# Nanobody substitutions against heptaprenyl diphosphate synthase component 1

Target, heptaprenyl diphosphate synthase component 1 from Oceanobacillus: MTARLDIYHLKELLREKMRHAYLYKHIEKPILDQAKLILLTEIIDETSLTTSQKESYIITAMLVQVALDTHEKVPATSKVDEDKGRKVAGQLNVLAGDYYSGLYYLLLSEMKEIVLIHKLANAIKEINENKMKLYYNEASTFEDYLNILTNIESLLITSVANYVDNNAYESIYREWILTNCLLREKQNYLQYGNSLLIDAGFHYTDKENKEDVLAIVNEKIGGSLQKLSLFMENYANKETILGQAIQELLKENSTLAEEG

Starting nanobody (numbered sequentially): DVQLVESGGGLVQAGGSLRLSCAASGFTLSNFAMYWGRQAPGKGREWVSGISGYRGSTAYASSVKGRFTISRDNAKNTLYLQMNNLKPEDTALYYCAREKWTNDPSFYWGQGTQVTVSS

Co-folded model of the target and the binder:
């Protein structure tokens, strides 16, 4: 392929849209999930969409992802009192609390991808249902917990992949997202002393100390890395940002990959 | 393995010129945004210049704009920094960098090459 989406241009467009929402709403600085951005860019870039459509789809989906991630940082759910006006008549708002309903509209108000936004609203519904399962401790095992977490983290991206008919490698999309999520949770724990993942490990395992829970997490990371390694053996686009990022992740964690 | 190896530093008189090189291996340089930074003795790291991936758009810190030029040679997988009209305040360890594309916003760094500008 001689022409590729310019992911650095996309990143700048996303920053511009997020800056408007940040200043206008006086909220925390939004965080852009780079692992999801490069995956989504690769999925969309392989389609027959026009360059303009490709950019629009990526921007739309990533703005929804930012809104989901920003909503996660709100400490109280009791601030969502406008459910009567929000009753399933609202587009993306049917699943979110009222505090963040304006964020979706603000971020997406200039986007014209109505069918995609509707598809993403359905994905948000599933994500929120899965989040409630974790909140009420409805997972049966730690493996079940990790599967639910993977759904939460991947459903937006996999919904886009299904929408554009580029979902043949969905299991690898999920592994890439899961691996990065696990590494992020591990690093948060090591750096800041708290992680919902480590807390879940204590809850769902009979381990008595954090080192034993970390060993389980490292084993899961290793297994996921082995799947990514196998995928890379036949991946034609090794020189793309995604291909390079997977290879670099494998190199950085080679000890875990061998043990997992 | 991603590796960045800088060269071309040295001692130069104020008003002089140097060209720094950064040999990249383990990735296709033109696919990634690349940066030059510097660290003067006892100071923190300072961003100097950047060049974007496919588009090749350049940006410069105000302290070097008009004097420094970032460029690359895709055939050699090498990044350059042409430094003209050097000043004593440009004395620093110069290094190239590439952004990691993980959820941990960090960089691959070279070891750096020393530039010393005498007055």
């Amino acid at each position: 392929m001689t022409a590729r989406l310019d992911i650095y241009h996309l990143k700048e467009l996303l920053r511009e849209k997020m800056r408007h929402a940040y200043l206008y709403k006086h909220i925390e600085k939004p965080i852009l999930d780079q692992a999801k951005l490069i995956l989504l860019t690769e999925i969309i870039d392989e389609t027959s969409l026009t360059t303009s459509q490709k950019e629009s789809y990526i921007i739309t989906a990533m703005l929804v992802q930012v809104a989901l991630d920003t909503h996660e940082k709100v400490p109280a759910t009791s601030k969502v009192d406008e459910d009567k006006g929000r009753k399933v008549a609202g587009q993306l708002n049917v699943l979110a609390g009222d505090y963040y309903s304006g964020l979706y509209y603000l971020l997406l108000s200039e986007m014209k991808e109505i069918v995609l936004i509707h598809k993403l609203a359905n994905a948000i519904k599933e994500i929120n249902e899965n989040k409630m399962k974790l909140y009420y401790n409805e997972a049966s095992t730690f493996e079940d917990y990790l599967n639910i977490l993977t759904n939460i983290e991947s459903l937006l991206i996999t919904s886009v992949a299904n929408y554009v008919d580029n979902n043949a490698y969905e299991s690898i999309y999920r592994e890439w997202i899961l691996t990065n999520c696990l590494l992020r949770e591990k690093q948060n724990y090591l750096q800041y002393g708290n992680s919902l993942l480590i807390d879940a490990g204590f809850h769902y395992t009979d381990k008595e100390n954090k080192e034993d829970v970390l060993a389980i997490v490292n084993e899961k990371i290793g297994g996921s890395l082995q799947k990514l390694s196998l995928f890379m053996e036949n991946y034609a686009n090794k020189e793309t940002i995604l291909g390079q990022a997977i290879q670099e992740l494998l190199k950085e964690n080679s000890t875990l990959a061998e043990e997992g | 393995d991603v590796q960045l190896v800088e060269s071309g530093g040295g001692l130069v008189q104020a008003g002089g010129s140097l060209r720094l090189s950064c040999a990249a291996s383990g990735f296709t340089l033109s696919n990634f945004a690349m940066y030059w930074g510097r660290q003067a003795p006892g100071k923190g790291r300072e961003w100097v210049s950047g060049i974007s991936g496919y588009r090749g758009s350049t940006a410069y810190a105000s302290s070097v704009k008009g004097r420094f030029t970032i460029s690359r040679d895709n055939a050699k997988n090498t990044l350059y920094l042409q430094m003209n009209n050097l000043k004593p305040e440009d004395t620093a360890l110069y290094y190239c960098a590439r952004e990691k594309w993980t959820n941990d916003p960090s960089f691959y760094w070279g070891q750096g090459t020393q530039v010393t500008v005498s007055s």

All structures here are predictions, and the binding outcomes are computed from their interfaces rather than measured.

## 1. Y54G+K100L+W101L+T102I

Y54G+K100L+W101L+T102I is computed to be strongly unfavorable against the starting design, which remains the reference. In the reference, binder Y54 in CDR2 rests on target R4. In CDR3, K100 pairs with target E252, W101 lies among target residues including Y8, I38 and I241, and T102 touches target L249. The variant cannot be placed reliably, and no single substitution can be blamed.

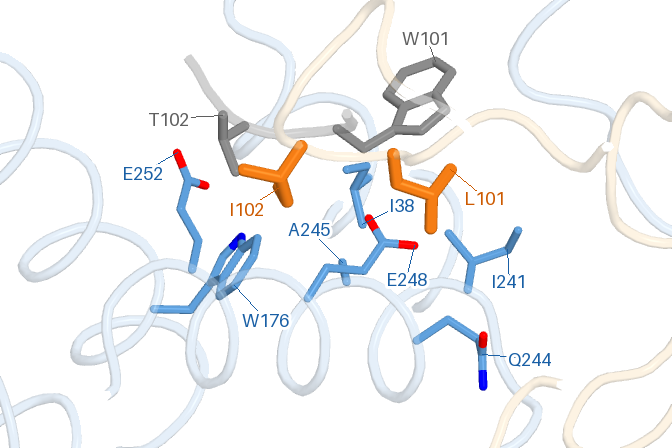
W101L+T102I near target I38, I241 and E248, with old side chains gray, new ones orange and target residues blue. The close-ups each come from a single predicted structure, whose polar contacts are dashed; the text follows the consensus of the predictions, so the two can differ.

## 2. W101L

On its own, W101L is computed to be unfavorable. The binder's tryptophan contacts target I7, Y8, K11, Q34, I38 and I241 and hydrogen-bonds to Y8. Leucine is smaller and has no side-chain donor. No dependable pose emerges, perhaps because nothing else in this binder compensates for the lost ring.

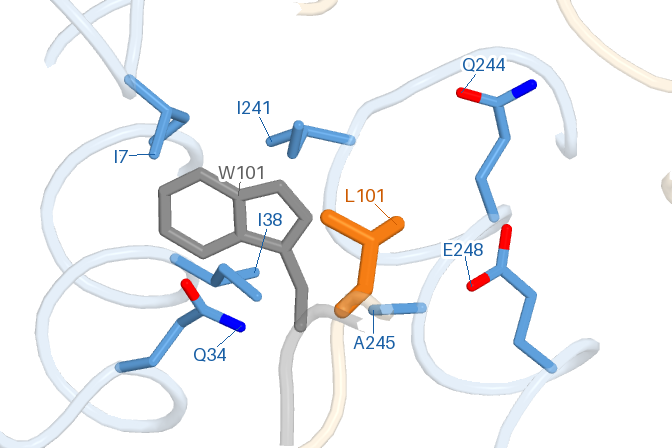
W101L among target I7, Q34, I38 and I241.

## 3. T102I

T102I is computed to be highly unfavorable. Isoleucine might seem a natural partner for target L249, which the binder's threonine touches, but the modelled complex becomes uncertain. The contacts do not explain why.

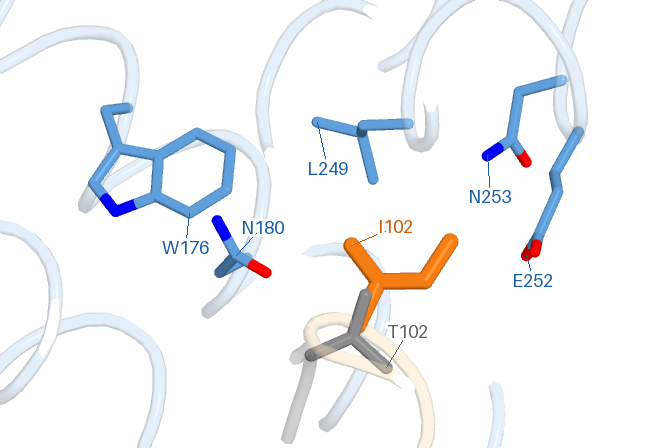
T102I beside target W176, L249 and E252.

## 4. F32D+N103T+D104E

The combination F32D+N103T+D104E is computed to be very unfavorable. Binder F32 in CDR1 lies against target I241 and Q244, whereas N103 only grazes the target and D104 has no stable contact. Putting a charge against nonpolar I241 is a plausible cost, though there is no reliable pose to confirm it.

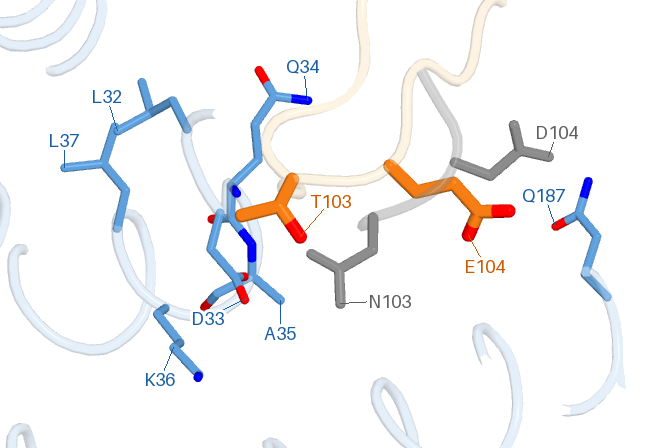
N103T+D104E overlaid on the reference pose, near target D33, Q34 and A35.

## 5. F32Y+A33P+Y54R+W101F

Together, F32Y+A33P+Y54R+W101F are computed to be strongly unfavorable. In the reference, both the binder's A33 backbone and W101 hydrogen-bond to target Y8. Proline lacks a backbone NH, and phenylalanine lacks a ring NH. Y54R also brings positive charge toward target R4, while F32Y adds a hydroxyl near target I241. With the pose unresolved, these remain possible contributors.

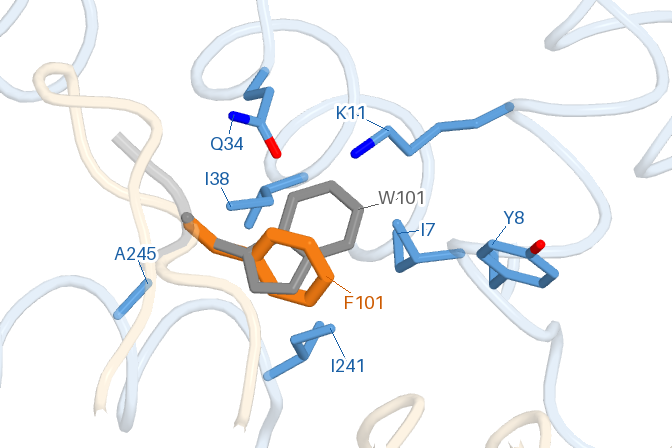
W101F among target Y8, K11, I38 and I241.

## 6. G53A+Y54G+R98N+N103D

G53A+Y54G+R98N+N103D is computed to be unfavorable by a wide margin. Binder G53 and N103 hardly reach the target, so the likelier costs are removing the Y54 ring from target R4 and the R98 salt bridge from target E248. The prediction settles on no clear placement.

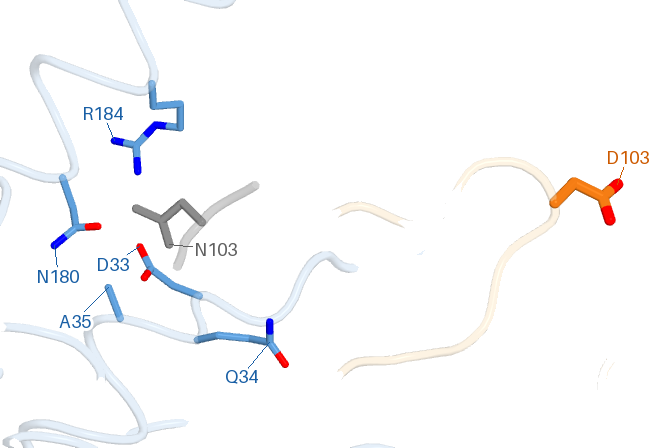
N103D overlaid on the reference pose, near target Q34, N180 and R184.

## 7. N31W+A33P+W101L

N31W+A33P+W101L is computed to be favorable and becomes the reference. In CDR1, binder position 31 trades a hydrogen bond to the target E239 backbone for ring packing on loop residues E239 and T240. Binder P33 still touches target Y8, without alanine's hydrogen bond. L101 settles against target I38, I241, Q244, A245 and E248, a partly nonpolar helical surface suited to leucine.

Binder K100, L101 and N103 gain hydrogen bonds to target Q34, while F27 and F32 lose their packing on target Q244, and R55 on target D6. Since W101L alone is unfavorable, the CDR1 substitutions probably support or outweigh it, although their shares cannot be separated.

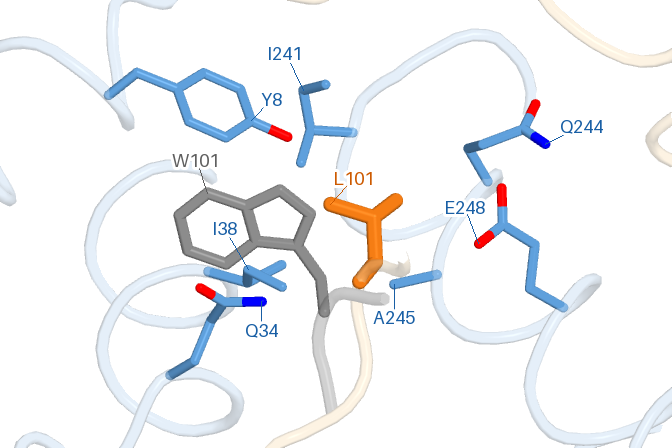
W101L among target Q34, I38, I241 and A245.

## 8. G53A+K100S+T102I+D104P

The set G53A+K100S+T102I+D104P is computed to be favorable and is carried forward. Binder I102 spreads across target E248, L249 and E252, where threonine had packed only against L249. S100 gives up the salt bridge to target E252, and binder positions 100, 102 and 103 lose hydrogen bonds to target Q34. A53 and P104 merely brush the target.

Broader packing may offset these losses. T102I is highly unfavorable in the starting design, however, so any benefit appears to depend on the surrounding substitutions.

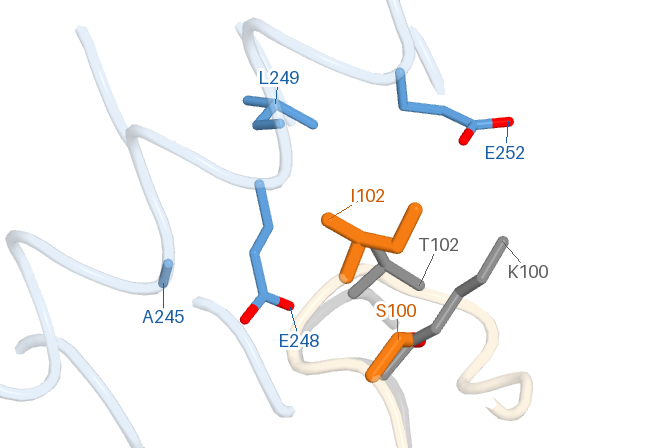
T102I+K100S near target A245, E248, L249 and E252.

## 9. Y54N+R98D+L101R+I102R

Y54N+R98D+L101R+I102R is computed to be very unfavorable, and the reference stands. The pose shifts: binder R101 and R102 form salt bridges with target E248 and E252, respectively, and N54 hydrogen-bonds to target L5 and D6. Meanwhile, binder D98 loses contact with E248, and position 101 leaves target I38 and I241. The new polar pairs apparently cannot replace the nonpolar packing and the original salt bridge.

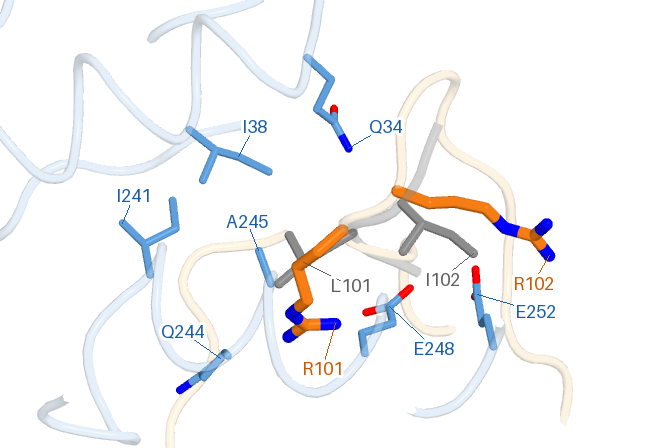
L101R+I102R near target I38, I241, E248 and E252.

## 10. F32K+I102V+N103Y+P105N

The effect of F32K+I102V+N103Y+P105N is computed to be strongly unfavorable. F32K replaces a ring lying on target Y8 and I241 with a charged chain, and I102V trims the side chain against target L249. Binder N103 and, more faintly, P105 touch target Q34 in the reference. Lost packing may be responsible, but the variant's contacts are too uncertain to read.

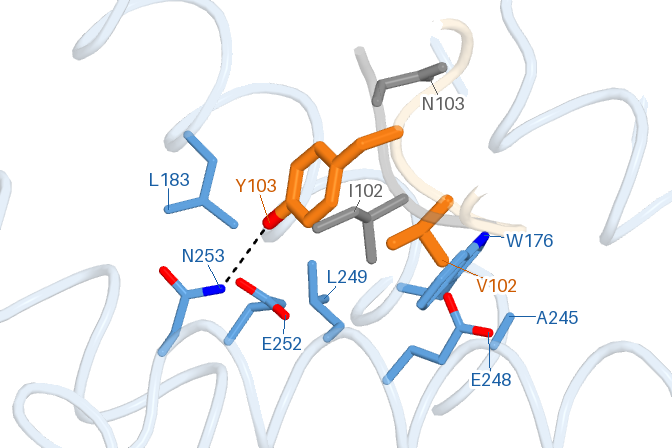
I102V+N103Y near target W176, L249 and E252.

## 11. F107Y

F107Y is computed to be roughly neutral and is not retained. Neither ring at this CDR3 position makes a lasting target contact, which probably explains why the added hydroxyl matters little.

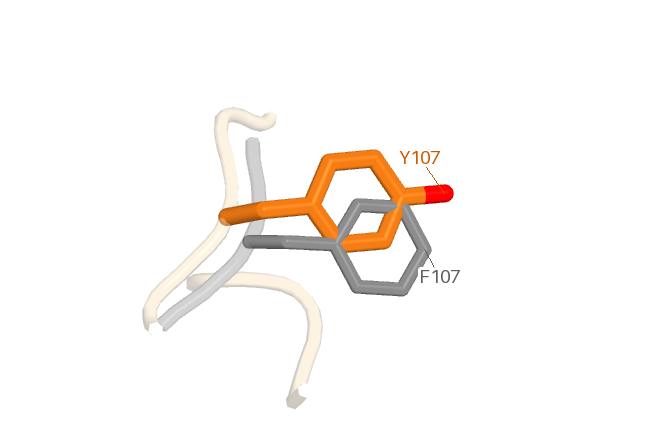
F107Y, with no target residue close enough to draw.

## 12. F27Y+Y54W+R98S+Y108G

Relative to the reference, F27Y+Y54W+R98S+Y108G is computed to be highly unfavorable. It removes the side chains of binder R98 and Y108, which hold target E248 through a salt bridge and a hydrogen bond. It also enlarges the ring resting on target R4 and D6, while binder F27 has little contact to lose. No trustworthy pose results, plausibly because E248 loses those partners.

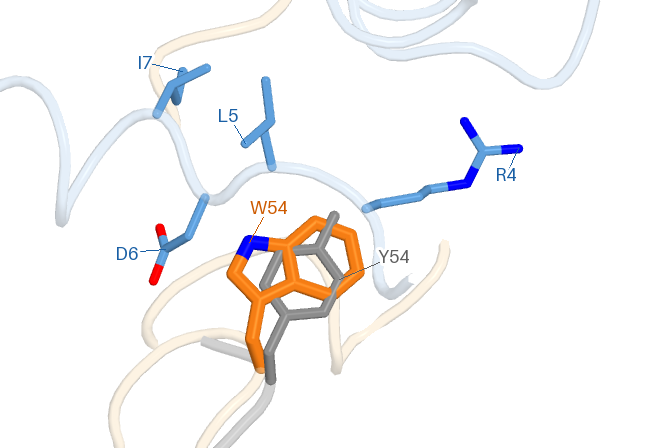
Y54W overlaid on the reference pose, beside target R4, L5 and D6.

## 13. R98G

R98G alone is computed to be strongly unfavorable. Glycine cannot form the salt bridge from the base of CDR3 to target E248, and the binder's placement becomes uncertain. Added flexibility may contribute, but the variants carrying N, D or S here also fare badly, suggesting that the charge pair matters.

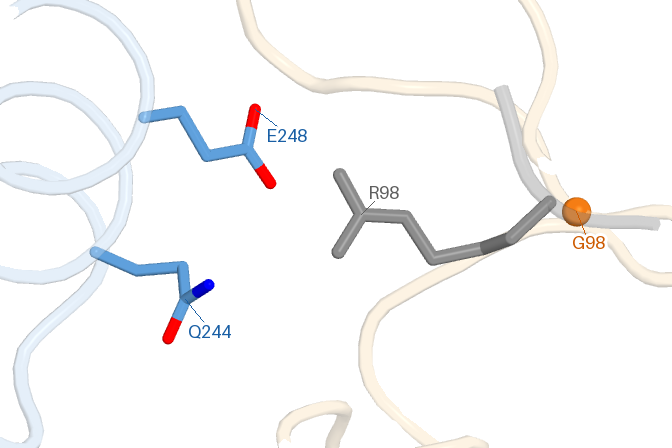
R98G opposite target Q244 and E248.

## 14. W31H+F32Y+P33W+E99F

W31H+F32Y+P33W+E99F is computed to be unfavorable to a large degree. In the reference, binder W31 covers target R4, E239, T240 and I241, F32 and P33 meet target Y8, and E99 only skims the target. Histidine offers less surface, and tryptophan at 33 may crowd Y8, though the variant gives no firm pose to check.

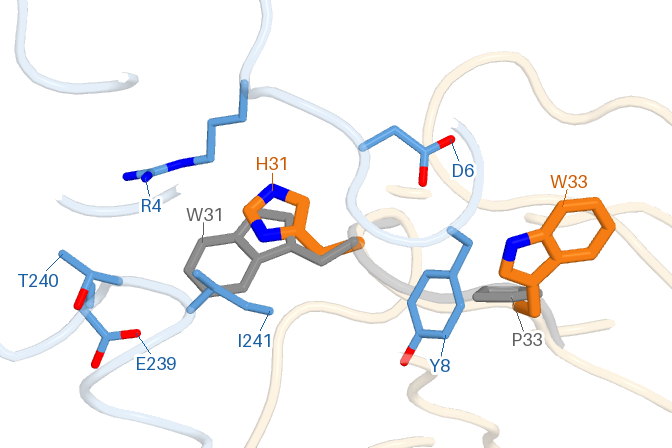
P33W+W31H overlaid on the reference pose, near target R4, Y8 and E239.

## 15. F27L+W31Y+F32W+Y108D

The variant F27L+W31Y+F32W+Y108D is computed to be very unfavorable. Binder positions 31 and 32 stay aromatic but change size around target I241, and F27 is peripheral. Y108D turns a hydrogen-bond partner of target E248 into a like charge. Repulsion or poorer shape matching could explain why no convincing complex is predicted.

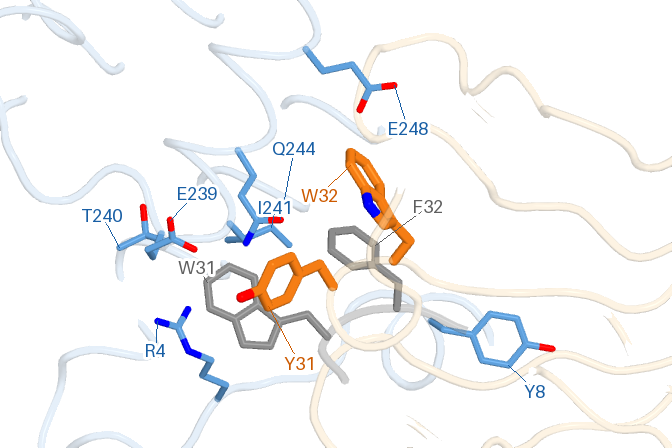
W31Y+F32W near target Y8, E239, T240 and I241.

## 16. P105G

P105G is computed to be favorable and is kept. Binder P105 only grazes target Q34, and glycine makes no stable contact, so the effect seems indirect. Nearby, binder I102 gains packing on target A245, N103 hydrogen-bonds to target E252, and P104 meets target Q34, while L101 stops packing on target E248. A more flexible backbone may let CDR3 seat itself better.

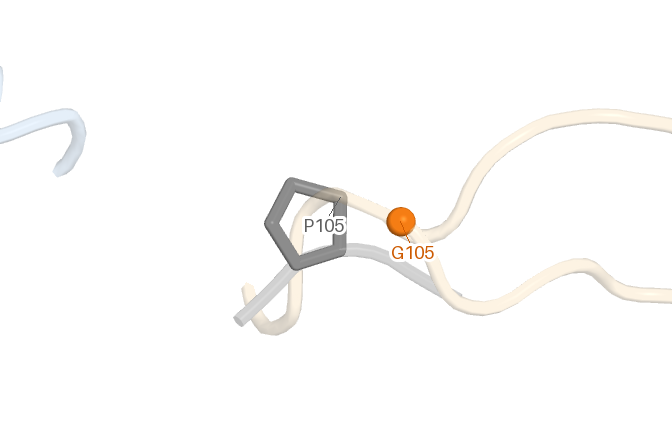
P105G, with the previous binder overlaid on the new pose and no target residue close enough to draw.

## Final design

Variant 16 is the best overall. It carries N31W+A33P+G53A+K100S+W101L+T102I+D104P+P105G, a set computed to be strongly favorable relative to the start, with a confidently predicted interface.

Final nanobody: DVQLVESGGGLVQAGGSLRLSCAASGFTLSWFPMYWGRQAPGKGREWVSGISAYRGSTAYASSVKGRFTISRDNAKNTLYLQMNNLKPEDTALYYCARESLINPGSFYWGQGTQVTVSS

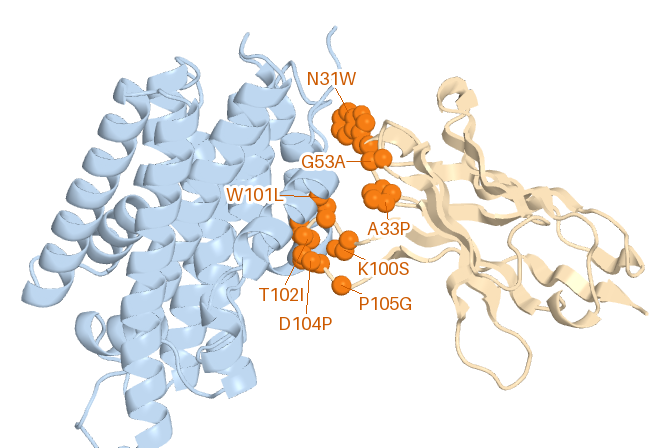
The final complex, with the target pale blue, the binder pale orange and side chains that differ from the start as orange spheres.

## What this target wants from a binder

The predictions favor a binder that surrounds target E248, with positively charged R98 for the salt bridge and Y108 for hydrogen bonding and packing. R98 has the most direct support. The binder's N-terminus also takes part, with V2 against E248 and acidic D1 paired with target K251.

In CDR1, they favor aromatic W31 and F32 with compact P33, covering target Y8 and the E239–I241 stretch. Binder Y54 adds a ring against target R4 and D6. These preferences come only from combined substitutions.

In CDR3, they favor aliphatic L101 and I102 against target I38, I241, A245 and L249, with flexible G105 nearby. Context matters, since W101L and T102I are each unfavorable alone in the starting design.

The predictions argue against removing R98 and, less directly, against placing charges at binder positions 32, 101, 102 or 108, even where new salt bridges form.